# Substitutions in a minibinder against a bacterial four helix bundle protein

Target, a bacterial four helix bundle protein: MPETKKPIRSFRDLDVYQNAYKAMLIVHKQILPKLPQHEKFDLFDQLSRSTKAVPRLITEGYTKKHQKAGFQKYIDDAHTESNETIVGLEQCKDLYNIESGLCDQLVDSYDKISRQLFNLAEAWDKFTNRRRTSPPSNDTRGADEQRITT

Starting binder: MTLAERIKALLDEAFEAGDDLGSAEVRFLLRSAAEEAAEGGLLEEVVEAMSEWIGERSPEYKDEVEEIKNAEVVTIETVEKLIEVIAKIIENN

Predicted structure:
Amino acid sequence: MPETKKPIRSFRDLDVYQNAYKAMLIVHKQILPKLPQHEKFDLFDQLSRSTKAVPRLITEGYTKKHQKAGFQKYIDDAHTESNETIVGLEQCKDLYNIESGLCDQLVDSYDKISRQLFNLAEAWDKFTNRRRTSPPSNDTRGADEQRITT
Amino acid sequence: MTLAERIKALLDEAFEAGDDLGSAEVRFLLRSAAEEAAEGGLLEEVVEAMSEWIGERSPEYKDEVEEIKNAEVVTIETVEKLIEVIAKIIENN
């Protein structure tokens, strides 16, 4: 579906959701049916699940955004599934020469989705993290000590 | 951090992400922040932060922002109008 600029009223209005759903349909219609039978419970199953997981996890994050860490958890998981989908598509291409041009296009699409999910999760985290009473242990150790001494 | 500082930091992050954070996602994030602020009676702080960010980033929208701010009552609709200005700024980045 094309990108929309109307007010956000549903998880369906998110650009990343629409991109993930569209890409998932192409993988299921054009890539998965061409895998050899011996992959049915291996690469086929893995790729089928990862592509379906991305829009589902975005929806869960959207729905649970008011719960502590709910949005962040599911968007991070969707990001992981997008990267696993990239690897699966590369395997389809490299092992079986399945639709090499389309696989390249789909890898580009999932790379964009992955960056969108990463940035969405980062933006959400920075907004919610700035409400916390204590800093994250890795990135603010020095800043914490400076704040305490000043 | 103050709510205003958090709003401006969110806007800076969205601007720096370019195409990797779409306008629908930006609208979602800002709408979510405004809803939280409205529950706390802080919606005017959100309007001020957004207006300041727009003025710093894209002063060509100054008259539009002033017209939006001239509403006698700050509402979610006021914020939605500012979000549309911000979305244009980000899309033109």
């Amino acid at each position: 579906m094309p990108e929309t600029k109307k007010p956000i009223r549903s998880f369906r209005d998110l650009d990343v959701y629409q991109n993930a759903y569209k890409a998932m349909l192409i993988v299921h219609k054009q890539i998965l049916p061409k895998l050899p039978q011996h992959e049915k419970f291996d690469l086929f199953d893995q790729l089928s699940r990862s592509t379906k997981a991305v829009p589902r996890l975005i929806t869960e994050g959207y729905t649970k955004k008011h719960q502590k860490a709910g949005f962040q958890k599911y968007i991070d998981d969707a990001h992981t599934e997008s990267n696993e989908t990239i690897v699966g598509l590369e395997q389809c291409k490299d092992l079986y020469n399945i639709e090499s041009g389309l696989c390249d296009q789909l890898v580009d699409s999932y790379d964009k989705i992955s960056r969108q999910l990463f940035n969405l999760a980062e933006a959400w985290d920075k907004f919610t993290n700035r409400r916390r009473t204590s800093p994250p242990s890795n990135d603010t150790r020095g800043a914490d000590e400076q704040r305490i001494t000043t | 951090m103050t709510l205003a500082e958090r709003i401006k930091a969110l806007l800076d992050e969205a601007f720096e992400a370019g195409d990797d954070l779409g306008s629908a996602e930006v609208r979602f994030l800002l709408r979510s922040a405004a809803e939280e602020a409205a529950e706390g009676g802080l919606l005017e702080e959100v309007v001020e932060a957004m207006s300041e960010w727009i003025g710093e980033r894209s002063p060509e929208y100054k008259d539009e922002v002033e017209e939006i701010k001239n509403a006698e009552v700050v509402t979610i609709e006021t914020v939605e109008k500012l979000i549309e200005v911000i979305a244009k700024i980000i899309e033109n980045n």

All structures and binding effects reported here were computed, not measured.

## R6E/E25S/F28L

Introduced into the starting binder, R6E/E25S/F28L impaired predicted binding and was discarded. In helix 1, binder R6 had hydrogen-bonded to the backbone of target F127, a bond that glutamate cannot donate. In helix 2, binder E25 had bonded to the backbone of target D15 and V16, which the short serine failed to do. Leucine at 28 kept most of the phenylalanine's contacts but lost target L14. Any of these losses could have contributed.

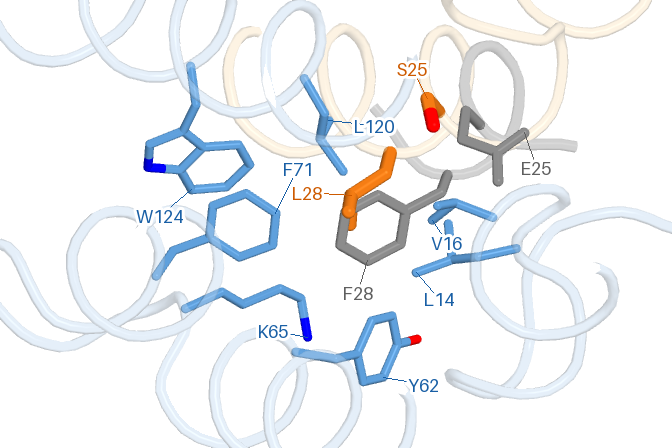
F28L and E25S near target L14, V16, Y62 and W124, with old side chains gray, new ones orange and target residues blue. Here and below, any dashes link polar atoms that lie close in one sampled model; the description keeps to bonds found in a majority of the models.

## R6D/E25M

According to the prediction, R6D/E25M made the binder much worse at holding the target, and it was rejected. The model could not place this variant reliably, so its contacts were unknown. Methionine lacks the carboxylate through which binder E25 engaged the target backbone, a plausible cause, although R6D also removed a hydrogen-bond donor.

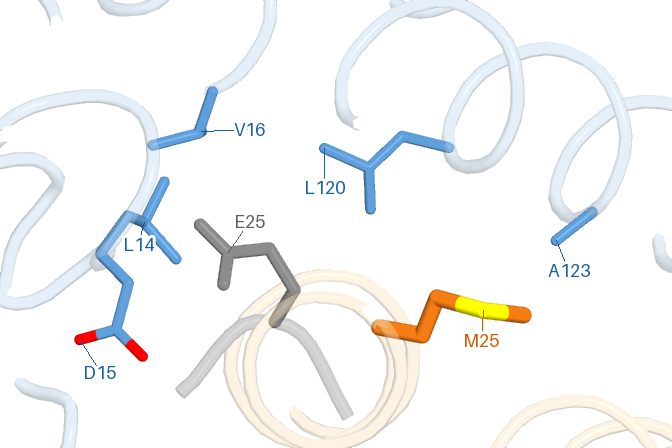
E25M beside target L14, D15, V16 and L120.

## L21A

The affinity of the L21A variant was estimated to be far below that of the starting binder, which remained the working design. Binder L21, in the loop before helix 2, had rested against target N119 and L120. With alanine there, no dependable binding arrangement emerged. This lone substitution suggested that the leucine's nonpolar bulk anchored the loop.

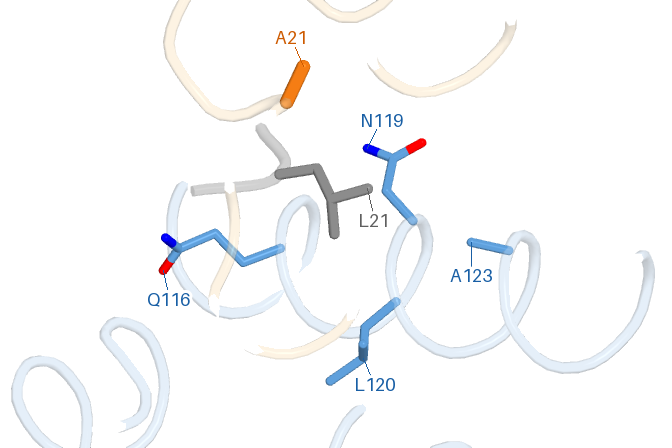
L21A, with the variant laid onto the earlier design's pose, near target Q116, N119, L120 and A123.

## R27L/F28Y

Swapped into the working design, R27L/F28Y weakened modelled binding and was not kept. Binder R27 had only grazed target I8, and leucine made no lasting contact. Tyrosine at 28 added a hydrogen bond to the backbone of target Y62 but lost contact with target W124. The largely aromatic pocket may have accommodated a hydroxyl poorly, though the two substitutions were not separated.

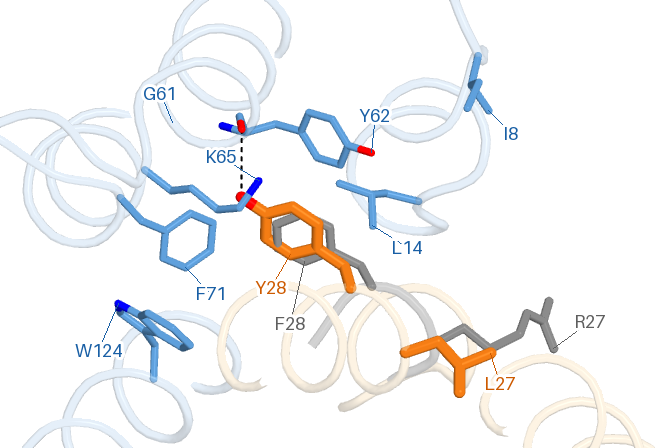
F28Y and R27L with target I8, Y62, F71 and W124.

## R31Q

R31Q was predicted to make the binder better at holding the target, and this variant became the working design. In helix 2, binder R31 had made only marginal contact with target I8. Glutamine lay against target P7 and I8 and hydrogen-bonded to the I8 backbone. Its shorter, neutral side chain probably suited this lysine-rich loop near the target's N-terminus better than arginine did. Elsewhere, the backbone of binder S23 gained a bond to target D15, while binder D20 lost its salt bridge to target K112.

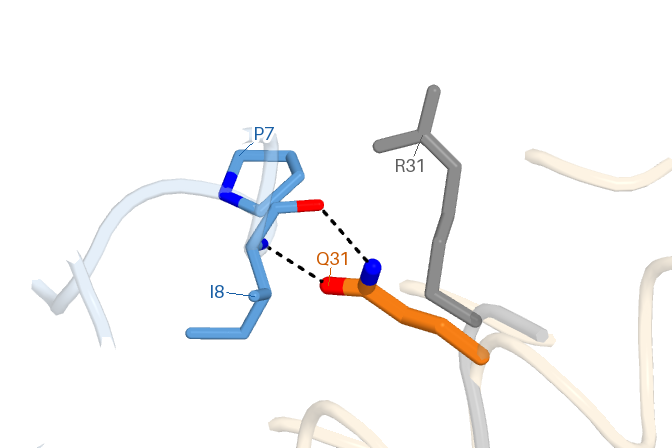
R31Q next to target P7 and I8.

## L10F/E35L/E36L

Estimated affinity for L10F/E35L/E36L was lower than for the working design, and the variant was set aside. Phenylalanine at binder position 10 touched target A123 and F127, just as leucine had. In helix 2, E35L gave up a faint contact with target K65, and E36L traded a salt bridge to target R131 for contact with target T128. Leucines were probably a poor match for this positively charged edge of the site.

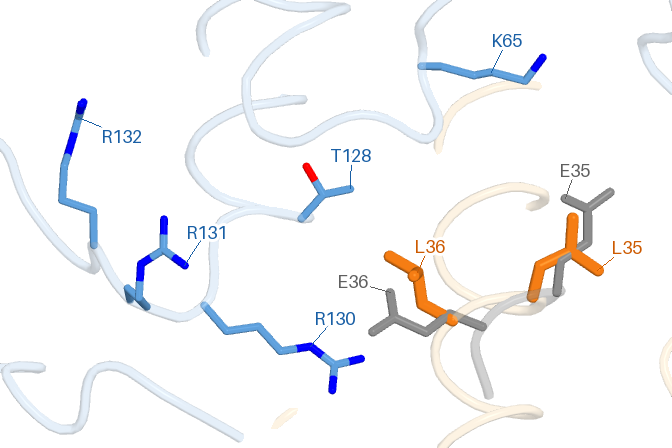
E36L and E35L near target K65, T128 and R131.

## R6I/L29F

R6I/L29F severely impaired computed binding and was dropped. Isoleucine at binder position 6 still touched target R130 but lost both the contact and the hydrogen bond with target F127, and neighbouring binder I7 also left F127. In helix 2, phenylalanine at 29 retained target A123 and W124 but lost L120. The larger ring may have disturbed the seating of the helices, although neither substitution was tested alone.

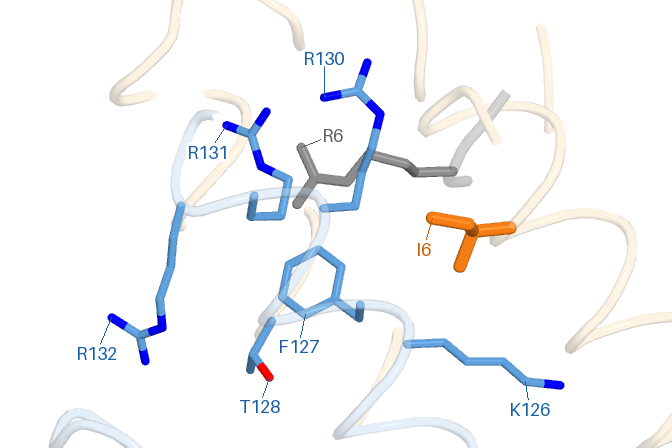
R6I near target F127, R130 and R131.

## R6D/L10F

In the prediction, R6D/L10F left the binder about as good at holding the target, so the working design stood. Aspartate at 6 lost the hydrogen bond to target F127 and scarcely reached that residue, while phenylalanine at 10 preserved the contacts with target A123 and F127. Binder D19 gained a salt bridge to target K112 and a backbone bond to target Q116, possibly in compensation. Tolerance of this pair pointed toward E25M and the two helix 2 leucines as the likelier causes of the earlier declines involving R6D and L10F.

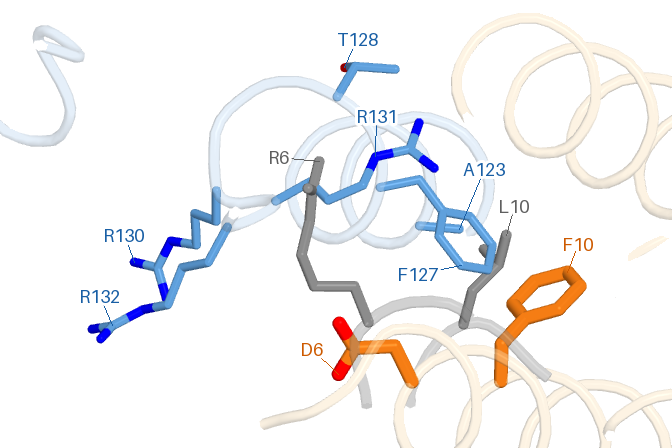
R6D and L10F with target A123, F127, R130 and R131.

## A17D

The A17D variant had a lower estimated affinity than the working design and was not adopted. Binder A17, in helix 1, had brushed target N119, whereas aspartate found no steady partner. Binder E13 lost its salt bridge to target K126 and binder R6 its contact with target R130, although binder E36 gained a bond to the backbone of target N129. The unpaired charge may have shifted helix 1, but the local contacts explained little.

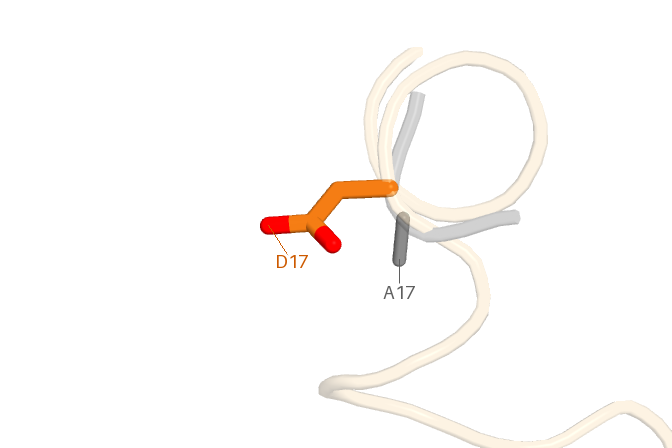
A17D, with the old binder laid onto the new pose and no target residue close enough to be drawn.

## E25M/F28H

Placed in the working design, E25M/F28H sharply reduced predicted binding and was rejected. No trustworthy complex was obtained. Binder F28 had sat among target I8, L14, Y62, K65, F71 and W124, and the smaller, more polar histidine was probably ill suited to those surroundings. Methionine again removed the hydrogen-bonding group at binder position 25, so either substitution could have been responsible.

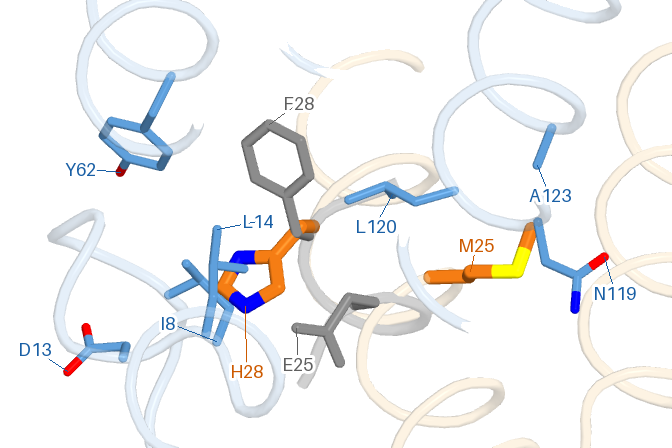
F28H and E25M, with the variant laid onto the earlier design's pose, near target I8, L14, Y62 and L120.

## L3Y/S32H

According to the model, L3Y/S32H improved the binder's hold on the target, and both substitutions were carried forward. Tyrosine at 3, in helix 1, contacted target F127 as leucine had, and histidine at 32, in helix 2, contacted target W124 as serine had. The new rings may have covered these aromatic residues more fully, but the unchanged contact partners did not reveal which substitution mattered.

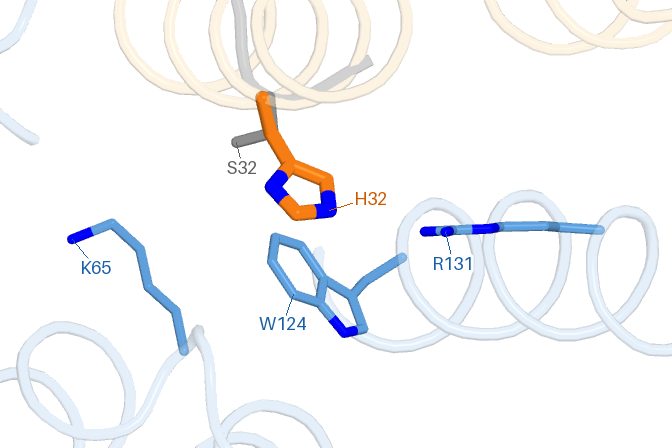
S32H with target K65, W124 and R131.

## E25D/E80Q/E84N

Affinity was estimated to be higher with E25D/E80Q/E84N, and this variant became the working design. Aspartate at 25 lost contact with target L14 and L120 but kept the hydrogen bonds to the backbone of target D15 and V16, despite the nearby negative charge of D15. In helix 5, binder E80 had lacked a stable contact and E84 had only skimmed target K5. Glutamine at 80 now met target P7, and asparagine at 84 bonded to the K5 backbone. Binder R27 also engaged target K5 and the backbone of target K6. A broader grip on the target's N-terminal loop was a plausible explanation, though no substitution was isolated.

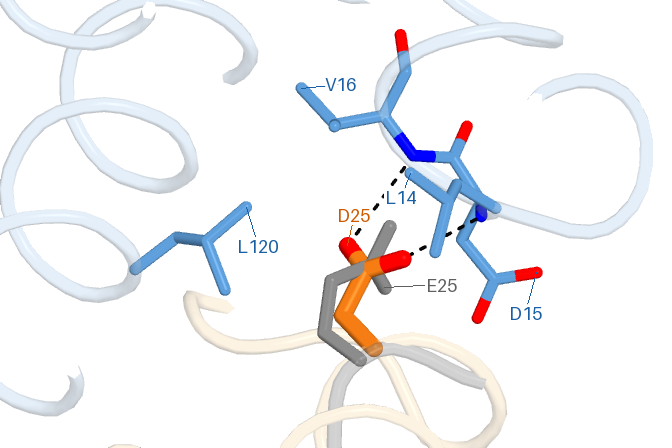
E25D beside target L14, D15, V16 and L120.

## L10F/K88T

Added to the working design, L10F/K88T did not appreciably alter predicted binding and was not retained. Phenylalanine at 10 reached target A123 in addition to F127, while binder R6 moved its hydrogen bond from the backbone of target F127 to that of K126 and lost contact with target F127 and R130. In helix 5, threonine at 88 settled against target P2, where lysine had only grazed target P2 and E3. Gains and losses apparently balanced.

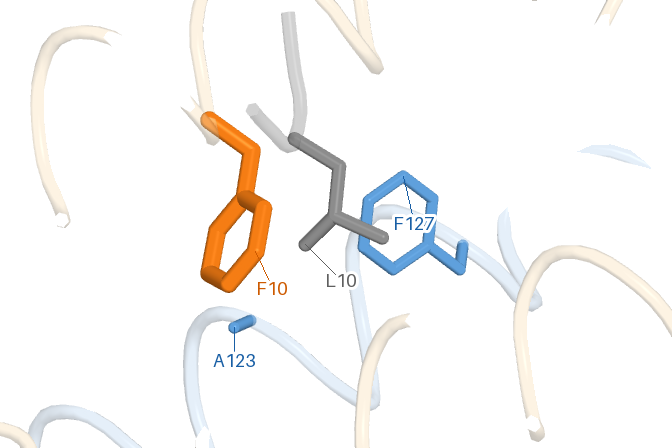
L10F against target A123 and F127.

## R6M/D25N

R6M/D25N was predicted to make the binder no better or worse at holding the target, and the working design was kept. Methionine at 6 lost the hydrogen bond to target F127 but lay along target F127, R130 and R131. Asparagine at 25 gave up the backbone bonds to target D15 and V16 and touched target L120 instead. Those bonds were therefore not indispensable here, perhaps because neutralizing position 25 also relieved repulsion from target D15.

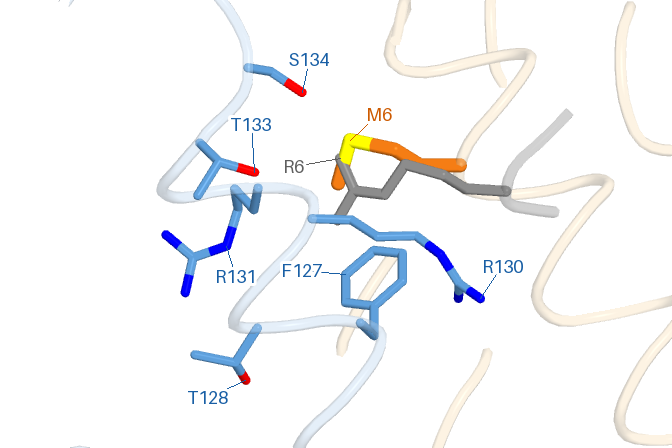
R6M near target F127, R130 and R131.

## A24S/R27Q

The estimated affinity of A24S/R27Q was close to that of the working design, which was left unchanged. Serine at 24 kept the backbone bond to target D15 and added a side-chain bond to it. Glutamine at 27 preserved the bond to the backbone of target K6 and the contact with target I8, losing both the contact with target K5 and the like-charge pairing. Binder D19 gained a salt bridge to target K112 as binder E13 lost one to target K126, so the exchanges may have cancelled.

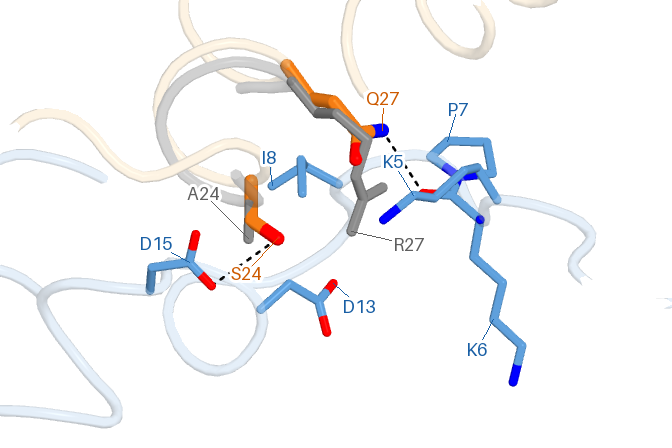
R27Q and A24S with target K5, K6, I8 and D15.

## M1K/A24G

M1K/A24G impaired modelled binding and was discarded. Neither methionine nor lysine at binder position 1 engaged the target consistently, and glycine at 24 kept the backbone bond to target D15. However, binder R27 and N84 lost their bonds to the backbone of target K6 and K5, respectively, and binder E91 lost its salt bridge to target K5. Glycine may have loosened the start of helix 2, although its effect was not tested alone.

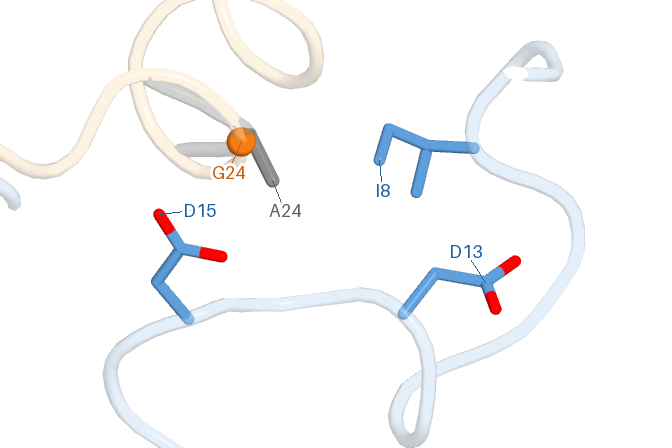
A24G near target I8, D13 and D15.

## Final design and target preferences

The best design combined L3Y, E25D, R31Q, S32H, E80Q and E84N. It was predicted to bind far better than the starting binder, with a confidently modelled interface.

Final binder: MTYAERIKALLDEAFEAGDDLGSADVRFLLQHAAEEAAEGGLLEEVVEAMSEWIGERSPEYKDEVEEIKNAEVVTIETVQKLINVIAKIIENN

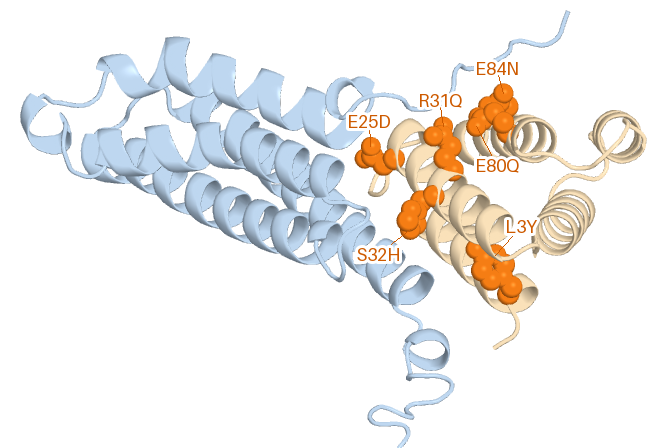
The final complex, with the target pale blue, the binder pale orange and side chains that differ from the start as orange spheres.

The predictions favored a nonpolar core, with binder L21 against target N119 and L120, binder F28 in the pocket around target Y62, F71 and W124, and binder L29 against target L120 and W124. Rings at binder positions 3 and 32 were favored as a pair, facing target F127 and W124. At the target's N-terminal loop, the models preferred neutral amides, most clearly glutamine at binder position 31 and, as part of a combined change, glutamine at 80 and asparagine at 84. Position 25 suited a carboxylate that could bond to the backbone of target D15 and V16, with asparagine tolerated alongside R6M. Binder positions 6 and 10 accepted some variation.

The predictions argued most directly against alanine at binder position 21 and aspartate at 17. From combined substitutions only, they also disfavored serine or methionine at 25, the tested replacements for F28, R6I with L29F, glycine at 24, and leucines in place of the glutamates at 35 and 36.